The antibody covered a patch of Immunity protein 35 built around beta strands rich in aromatic side chains, with arginines among them, an acidic loop alongside and a helix at the edge.

The target sequence: MIREQETSRLASMAAVAVAEQLQRELALHGITADVNNGYGLAVVSVWHGLVVWTNDDRFWWWAGWNDQRDRPVYAWQPTTDPKRAARRIAARYGDLLASAPKRR

The starting antibody Fv: VH: EVQLVESGGGLVRPGRSLRLSCTVSGFTNGGARISWVRQAPGKGLEWISFIRNKARGGTKEYAASVKGRFTISRDDSKNIAYLQMNSLKTEDTAVYYCTRKSMYDDPDDDDTMKNVWGQGTTVTVSS VL: DIQMTQSPSSLSASVGDRVTITCRTSQDVGWFLAWYQQKPGKAPKLLIFDADQRQTGVPSRFSGSGSGTVFTLTISSLQPEDFAAYYCQQDFLDPWTFGQGTRLEIK

Modelled complex:
């Protein structure tokens, strides 16, 4: 118990650092995102339909659906290139906003 | 293509020290962590340490079995990583590999993430 | 740390056989699982990454499947060069851990 909580907290701290890098890069694209953490992961919440996870090694996010295999597709980017990650995530966000049902 | 070559292994007595080197050559993305993995004779693979790149502060992690005795470091200007092994024990006898991931392809195409491994350097700790 | 358990620990098979090796993880690792082949005196060679993606240059008889906590490596028709040790490895959470290995021997 205590060892697992300590290990998870330390891993989450590392993941938070890279998530905050992504948050800063997203701000350069005009996107304000929240960073949260838990269980060795960090989460960058861009929009209720777009959440980016990280484990300190990769960022990943839902990118669509594979109709032939009837399963979700995840895009990912190494955390070593948060600028490219932010560009790709910003593009995904724009696509999702363009496809989302509008509320009246 | 990225290549890794380990060096510095040898025969040493318990309680002594040894420094291993991992030389990285070929094309690199410059940002990947460098890891050390060892394999005792007839046994499986054991992760022992990694060091993050400079952009991540060069932070280091160790397995419990070596923490306090081993120190990992890197010199990116020379493309070398080091493993300083102090207070060696007979159970540290192993082949030591360095490894790292290479460049990623775009995930929209078939993704190829490579873990590139050196050929290993042998450390024997014996009285 | 995430524990990785392979089964079987050893296996004897003939050229032409279909072989399946299983890796079970102590917690959900999503698709963050790799398979390696290791021949005596050689470094491990990456076969499969991200659970089911074949590394460039790996023959099509090797395939991976699974997600979460149960993963399989399948060799559809064994060749003489496939007799080796096989390891699974997770890269979901630090530290990245390995299964204990499966030794595949010729019958």

Every structure and binding outcome we discuss came from computation, and none from measurement. Numbering runs sequentially along each chain. Antibody residues carry the label VH or VL, and unlabelled residues are the target's.

## Mutant 1

We began with VH P107D, VL F32M and VL L93I. VH Pro107 had no steady contact, VL Phe32 lay against Arg58 and Trp60, and VL Leu93 against Gly40 and Leu41.

The predicted verdict was an improved binder, which became the baseline. Both VL replacements kept their partners, while VH Asp107 grazed Arg84 and Arg88. Nearby, VH Asp105 gained a salt bridge to Arg84, though VL Asp52 lost one to Arg71. No single mutation could be credited.

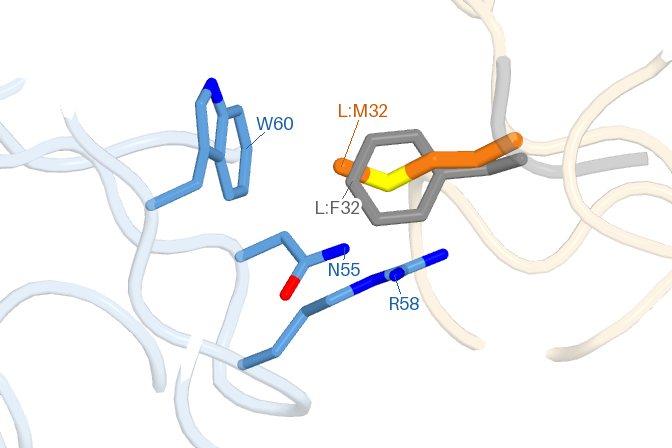
VL F32M beside Arg58 and Trp60, with the old side chain gray, the new one orange and target residues blue. In every panel, a dashed line is a polar contact in that particular model; the description keeps to bonds found in a majority of the models.

## Mutant 2

Next came VH R56Y, S102D and D105I. VH Arg56 touched Val18, hydrogen-bonded to Gln21 and Thr79, and formed a salt bridge with Asp56. VH Ser102 had no steady partner, and VH Asp105 paired with Arg84 and Arg88.

Binding-wise, the mutant was predicted to be impaired. VH Tyr56 met only Thr80, VH Asp102 found nothing, and VH Ile105 leaned on Trp76. Those contacts probably failed to repay the lost polar network.

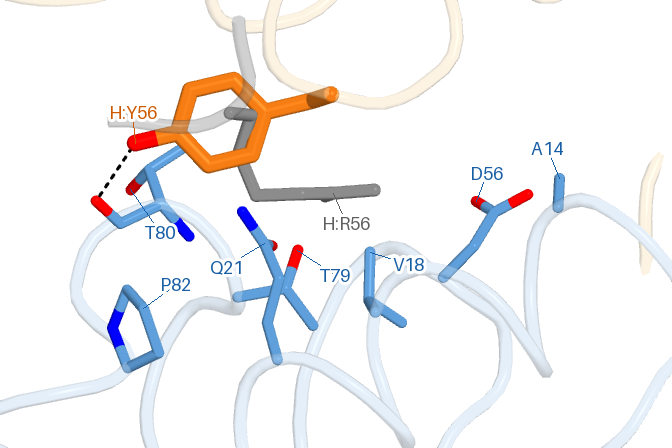
VH R56Y with Val18, Gln21, Asp56, Thr79 and Thr80.

## Mutant 3

VL I93Y stood alone, replacing the isoleucine that rested on Gly40 and Leu41.

The predicted direction for binding was downward. The tyrosine only brushed Tyr39 and Leu41, suggesting that this spot suited a compact aliphatic group better than a large ring.

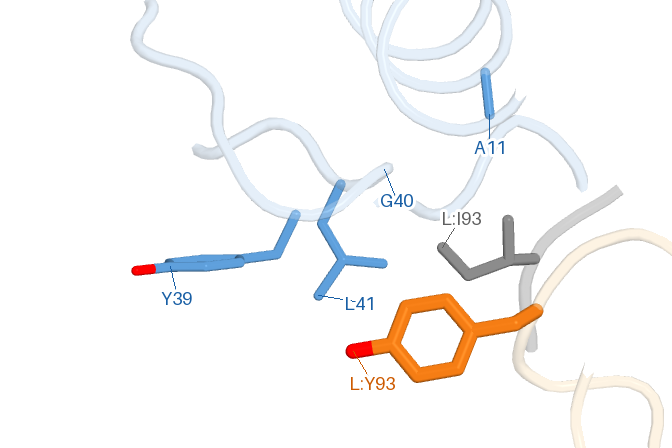
VL I93Y near Tyr39, Gly40 and Leu41.

## Mutant 4

VH D107S removed the charge that skirted Arg84 and Arg88.

Predicted affinity was maintained, and we kept the baseline. Serine made the same glancing contacts, so that charge apparently mattered little.

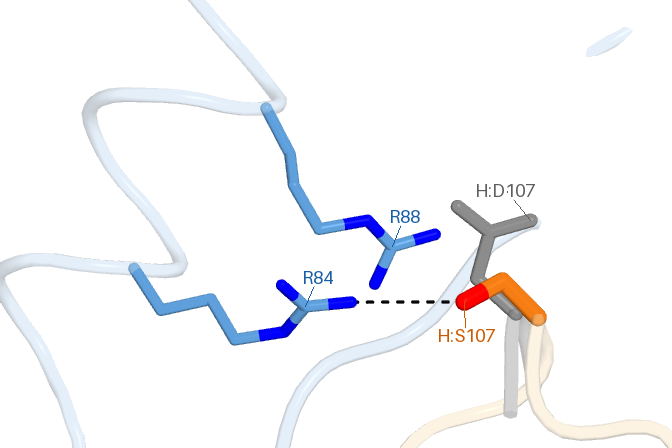
VH D107S with Arg84 and Arg88.

## Mutant 5

VH R56Q came with VH T112W. The arginine linked Val18, Gln21, Asp56 and Thr79, whereas the threonine had no steady contact.

Under these mutations, modelled binding was worse. VH Gln56 kept hydrogen bonds to Thr79 and the Asp56 backbone but could not form the salt bridge. VH Trp112 reached Trp76 and Pro78, yet that added packing brought no net benefit.

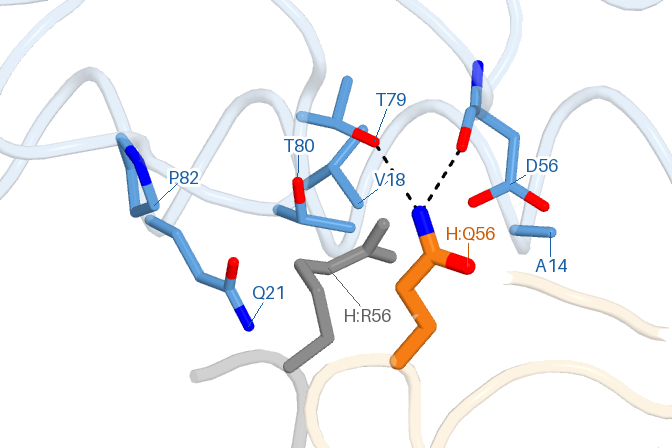
VH R56Q with Val18, Gln21, Asp56 and Thr79.

## Mutant 6

Here we had VH T112D, at that same unengaged threonine, and VL F92Y. VL Phe92 contacted Leu41 and Trp60, and its backbone hydrogen-bonded to Asn55.

The computed verdict was a greatly impaired binder, with no reliable placement on the target. A hydroxyl beside hydrophobic residues or the extra charge might have been responsible, but we had no contacts to tell us.

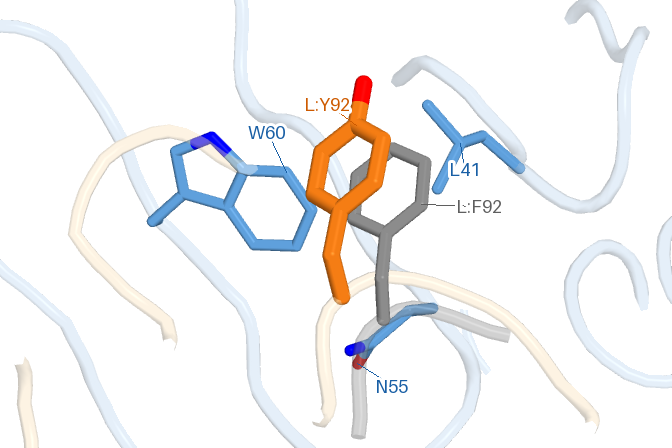
VL F92Y with Leu41, Asn55 and Trp60.

## Mutant 7

VH D105N neutralized the aspartate that touched Gln77 and formed salt bridges with Arg84 and Arg88.

Predicted binding was essentially unchanged, so the baseline stayed. Asparagine hydrogen-bonded to Arg88, bonded to Arg84 through its backbone, and touched Trp76. Neutral contacts seemed able to stand in for the ion pairs.

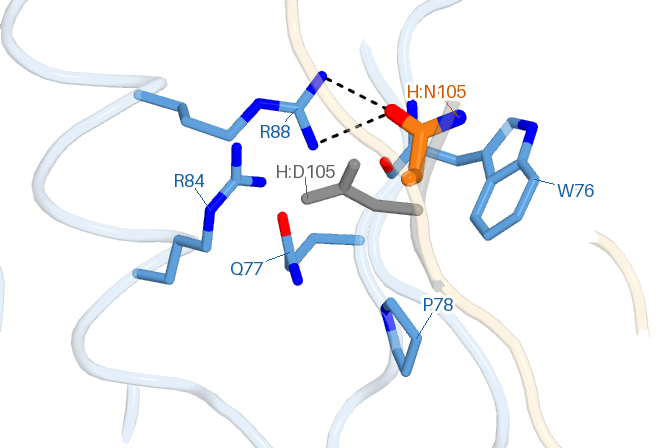
VH D105N with Trp76, Gln77, Arg84 and Arg88.

## Mutant 8

VH K101V removed a lysine paired with Asp57, and VL I93F put a ring where isoleucine met Gly40 and Leu41.

Predicted binding went sharply downward, and no trustworthy complex emerged. The ring echoed the earlier tyrosine at VL 93, but the missing salt bridge was an equally plausible cause.

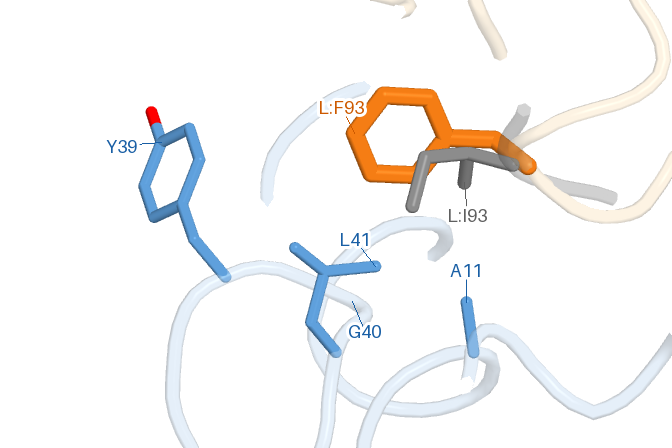
VL I93F laid onto the earlier design's pose, near Gly40 and Leu41.

## Mutant 9

VL G30F added a side chain in CDR-L1, where glycine had made no steady contact.

Predicted affinity increased, and this became the baseline. The phenylalanine settled against Trp53, Trp60 and Tyr74. The pose shifted, bringing VH Asp111 against Trp76 and Pro78 and breaking the salt bridge from VH Asp105 to Arg84. Covering that aromatic cluster probably drove the gain.

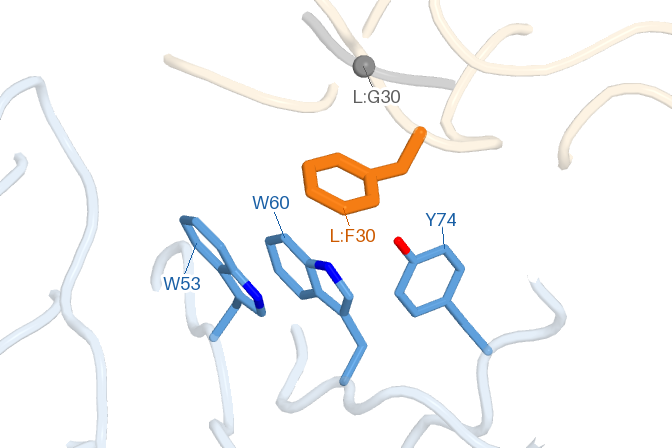
VL G30F with Trp53, Trp60 and Tyr74.

## Mutant 10

Next door, VL W31G removed a tryptophan spanning Arg58, Trp60, Tyr74 and Trp76.

With this mutation, modelled binding was far worse, and the antibody could not be placed with confidence. The broad indole was likely an anchor, offering aromatic packing and a face for the arginine that glycine could not supply.

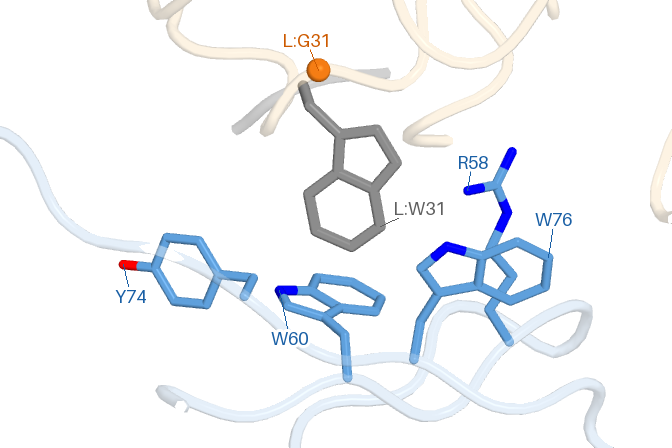
VL W31G with Arg58, Trp60, Tyr74 and Trp76.

## Mutant 11

VH M103Y was combined with VL F92V. The methionine touched Pro78, while the phenylalanine touched Leu41 and Trp60 and held Asn55 through its backbone.

The predicted verdict was an improved binder, our new baseline. VH Tyr103 covered both Trp76 and Pro78. VL Val92 gave up Leu41 but kept Trp60 and the backbone bond. As the pose shifted, VL Gln27 hydrogen-bonded to the Tyr39 backbone and VH Arg56 lost its salt bridge to Asp56. Either wider packing in VH or less bulk in VL could have helped.

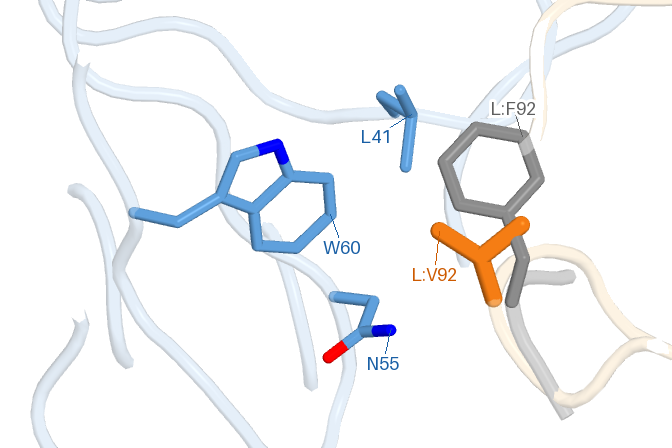
VL F92V with Leu41, Asn55 and Trp60.

## Mutant 12

VL P95K and W96F altered CDR-L3 residues that only grazed Arg9 and Asp57, respectively.

Binding-wise, the mutant was computed to be about the same, and it was not carried forward. Neither new residue held a steady contact, so these positions seemed peripheral.

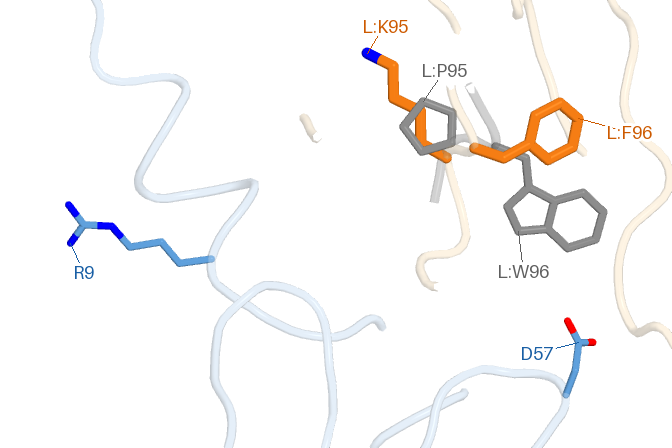
VL P95K and W96F with Arg9 and Asp57.

## Mutant 13

Then came VL M32S, D50Y and V92F. VL Met32 lay against Arg58 and Trp60, VL Asp50 formed a salt bridge with Arg58, and VL Val92 met Asn55 and Trp60.

The predicted direction was steeply downward. In a shifted pose, VL Ser32 hydrogen-bonded to Arg58, VL Tyr50 rested on Arg58 and Trp76, and VL Phe92 regained Leu41. Depriving Arg58 of its counter-charge was a plausible cost, though it was never isolated.

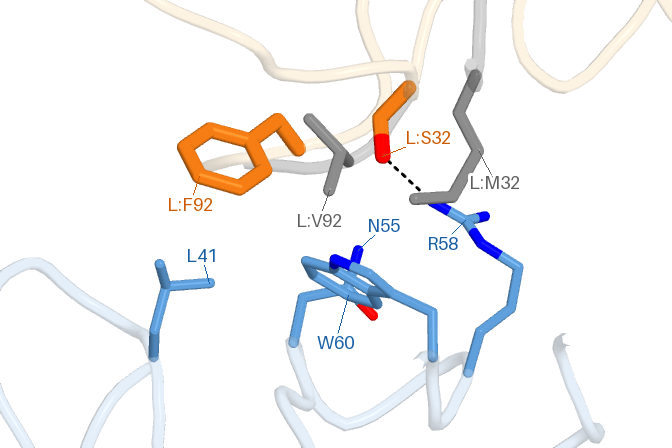
VL V92F and M32S with Leu41, Asn55, Arg58 and Trp60.

## Mutant 14

VH R33Y replaced an arginine paired with Asp56, and VH Y103F took the hydroxyl from the ring on Trp76 and Pro78.

Predicted affinity decreased. VH Tyr33 offered Asp56 only a hydrogen bond, and VH Phe103 moved over to Asp57. Weaker charge pairing and the vacated hydrophobic patch may both have contributed.

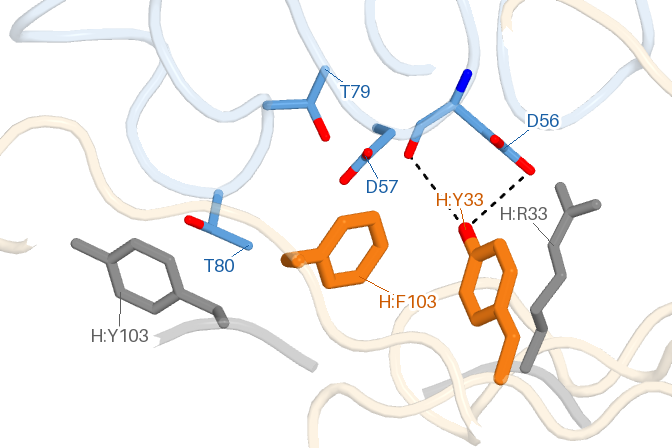
VH Y103F and R33Y with Asp56 and Asp57, the old binder laid onto the new pose.

## Mutant 15

This mutant carried VH R56W, VL F30V and VL D94Y. VH Arg56 now touched Ala14, Val18 and Thr79, and VL Phe30 covered Leu41, Trp53, Trp60 and Tyr74. VL Asp94 sat near the like-charged Asp56, with a backbone bond to Arg9.

Under these mutations, computed binding was much worse. The pose moved, leaving VH Trp56 on Thr80, VL Val30 on Tyr74 alone, and VL Tyr94 skimming the acidic loop. Uncovering the aromatic cluster probably hurt, given what the phenylalanine had added by itself.

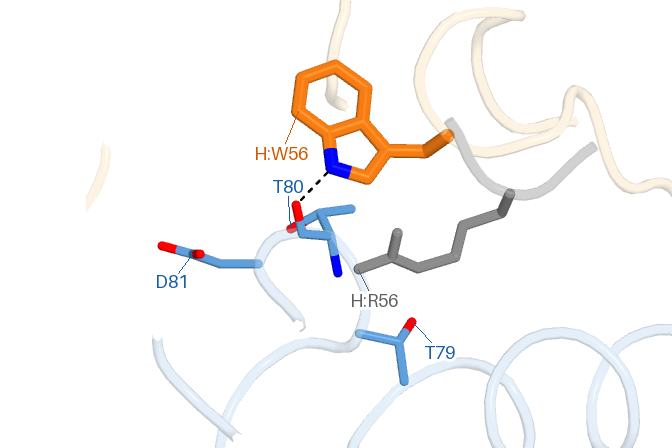
VH R56W near Thr79, Thr80 and Asp81, the old binder laid onto the new pose.

## Mutant 16

VH K101P and N115D came with VL M32F. The lysine paired with Asp57 close to Arg58, the asparagine had no steady partner, and the methionine met Arg58 and Trp60.

The predicted verdict was a severely impaired binder without a dependable pose. Phenylalanine had fitted at VL 32 in the starting design, so suspicion fell on the lost salt bridge or on proline distorting CDR-H3. Neither was tested alone.

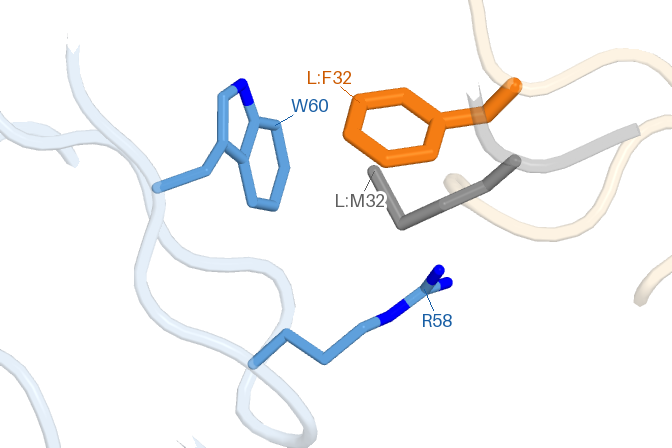
VL M32F with Arg58 and Trp60.

## Mutant 17

VH R56S shortened the side chain touching Ala14, Val18 and Thr79, and VL M32Q made the one against Arg58 and Trp60 polar.

Predicted binding was roughly unchanged, and the baseline stood. VH Ser56 just brushed Ala14, and VL Gln32 kept only Arg58. The arginine seemed dispensable in this pose, perhaps because its salt bridge had already gone.

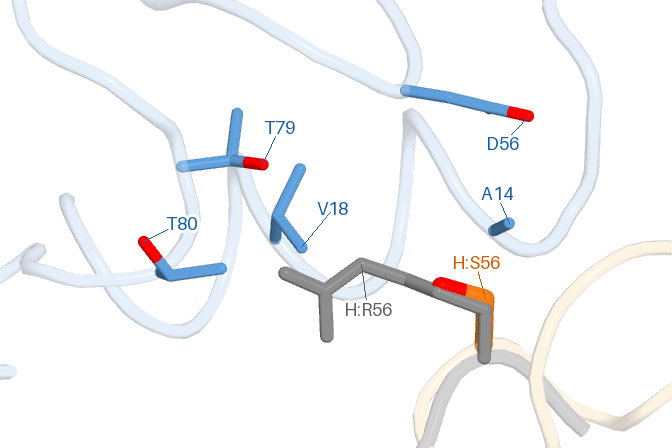
VH R56S with Ala14, Val18, Asp56 and Thr79.

## Mutant 18

VH R56A changed the same arginine, alongside VL V92Y and I93S. The valine met Asn55 and Trp60, and the isoleucine Gly40 and Leu41.

Modelled binding went strongly downward. The pose shifted, with VH Ala56 against Ala14 and Asp56, and VL Tyr92 against Leu41 and Trp60. VL Ser93 made no steady contact, and VL Phe30 lost Leu41. Since a small residue had been tolerated at VH 56, the VL mutations were the likelier cause.

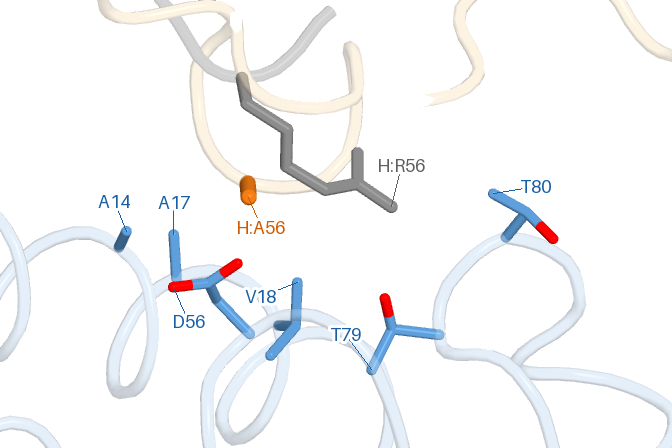
VH R56A with Ala14, Val18, Asp56 and Thr79.

## What the predictions favored

The best design was mutant 11, predicted to bind far better than the start. It carried VH M103Y and P107D, with VL G30F, F32M, F92V and L93I.

Its sequence: VH: EVQLVESGGGLVRPGRSLRLSCTVSGFTNGGARISWVRQAPGKGLEWISFIRNKARGGTKEYAASVKGRFTISRDDSKNIAYLQMNSLKTEDTAVYYCTRKSYYDDDDDDDTMKNVWGQGTTVTVSS VL: DIQMTQSPSSLSASVGDRVTITCRTSQDVFWMLAWYQQKPGKAPKLLIFDADQRQTGVPSRFSGSGSGTVFTLTISSLQPEDFAAYYCQQDVIDPWTFGQGTRLEIK

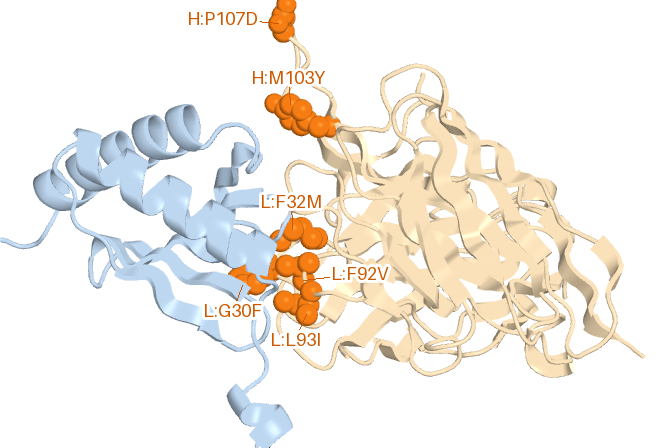
The whole final complex, with the target pale blue, the binder pale orange and side chains that differ from the start as orange spheres.

Above all, the predictions favored large aromatics at VL 30 and 31, covering Trp53, Trp60, Tyr74 and Trp76. They also favored a compact aliphatic residue at VL 93 against Gly40 and Leu41. Valine at VL 92 and tyrosine at VH 103, over Trp76 and Pro78, were supported as a pair.

Around that core, the preferred design matched charges: VH Arg33 and Arg52 to Asp56, VH Lys101 to Asp57, VL Asp50 to Arg58, and VL Asp52 to Arg71. That evidence was less direct, since none was mutated alone. VH 105 and 107 and VL 95 and 96 tolerated the individual or paired changes tried near the rim, apart from a mutant containing VH D105I, and VH 56 accepted serine in the later pose.

The predictions argued against shrinking VL 30 or 31 and against a ring at VL 93. More tentatively, they disfavored tyrosine at VL 92, serine at VL 93, and removing the charged partners of Asp56, Asp57 and Arg58.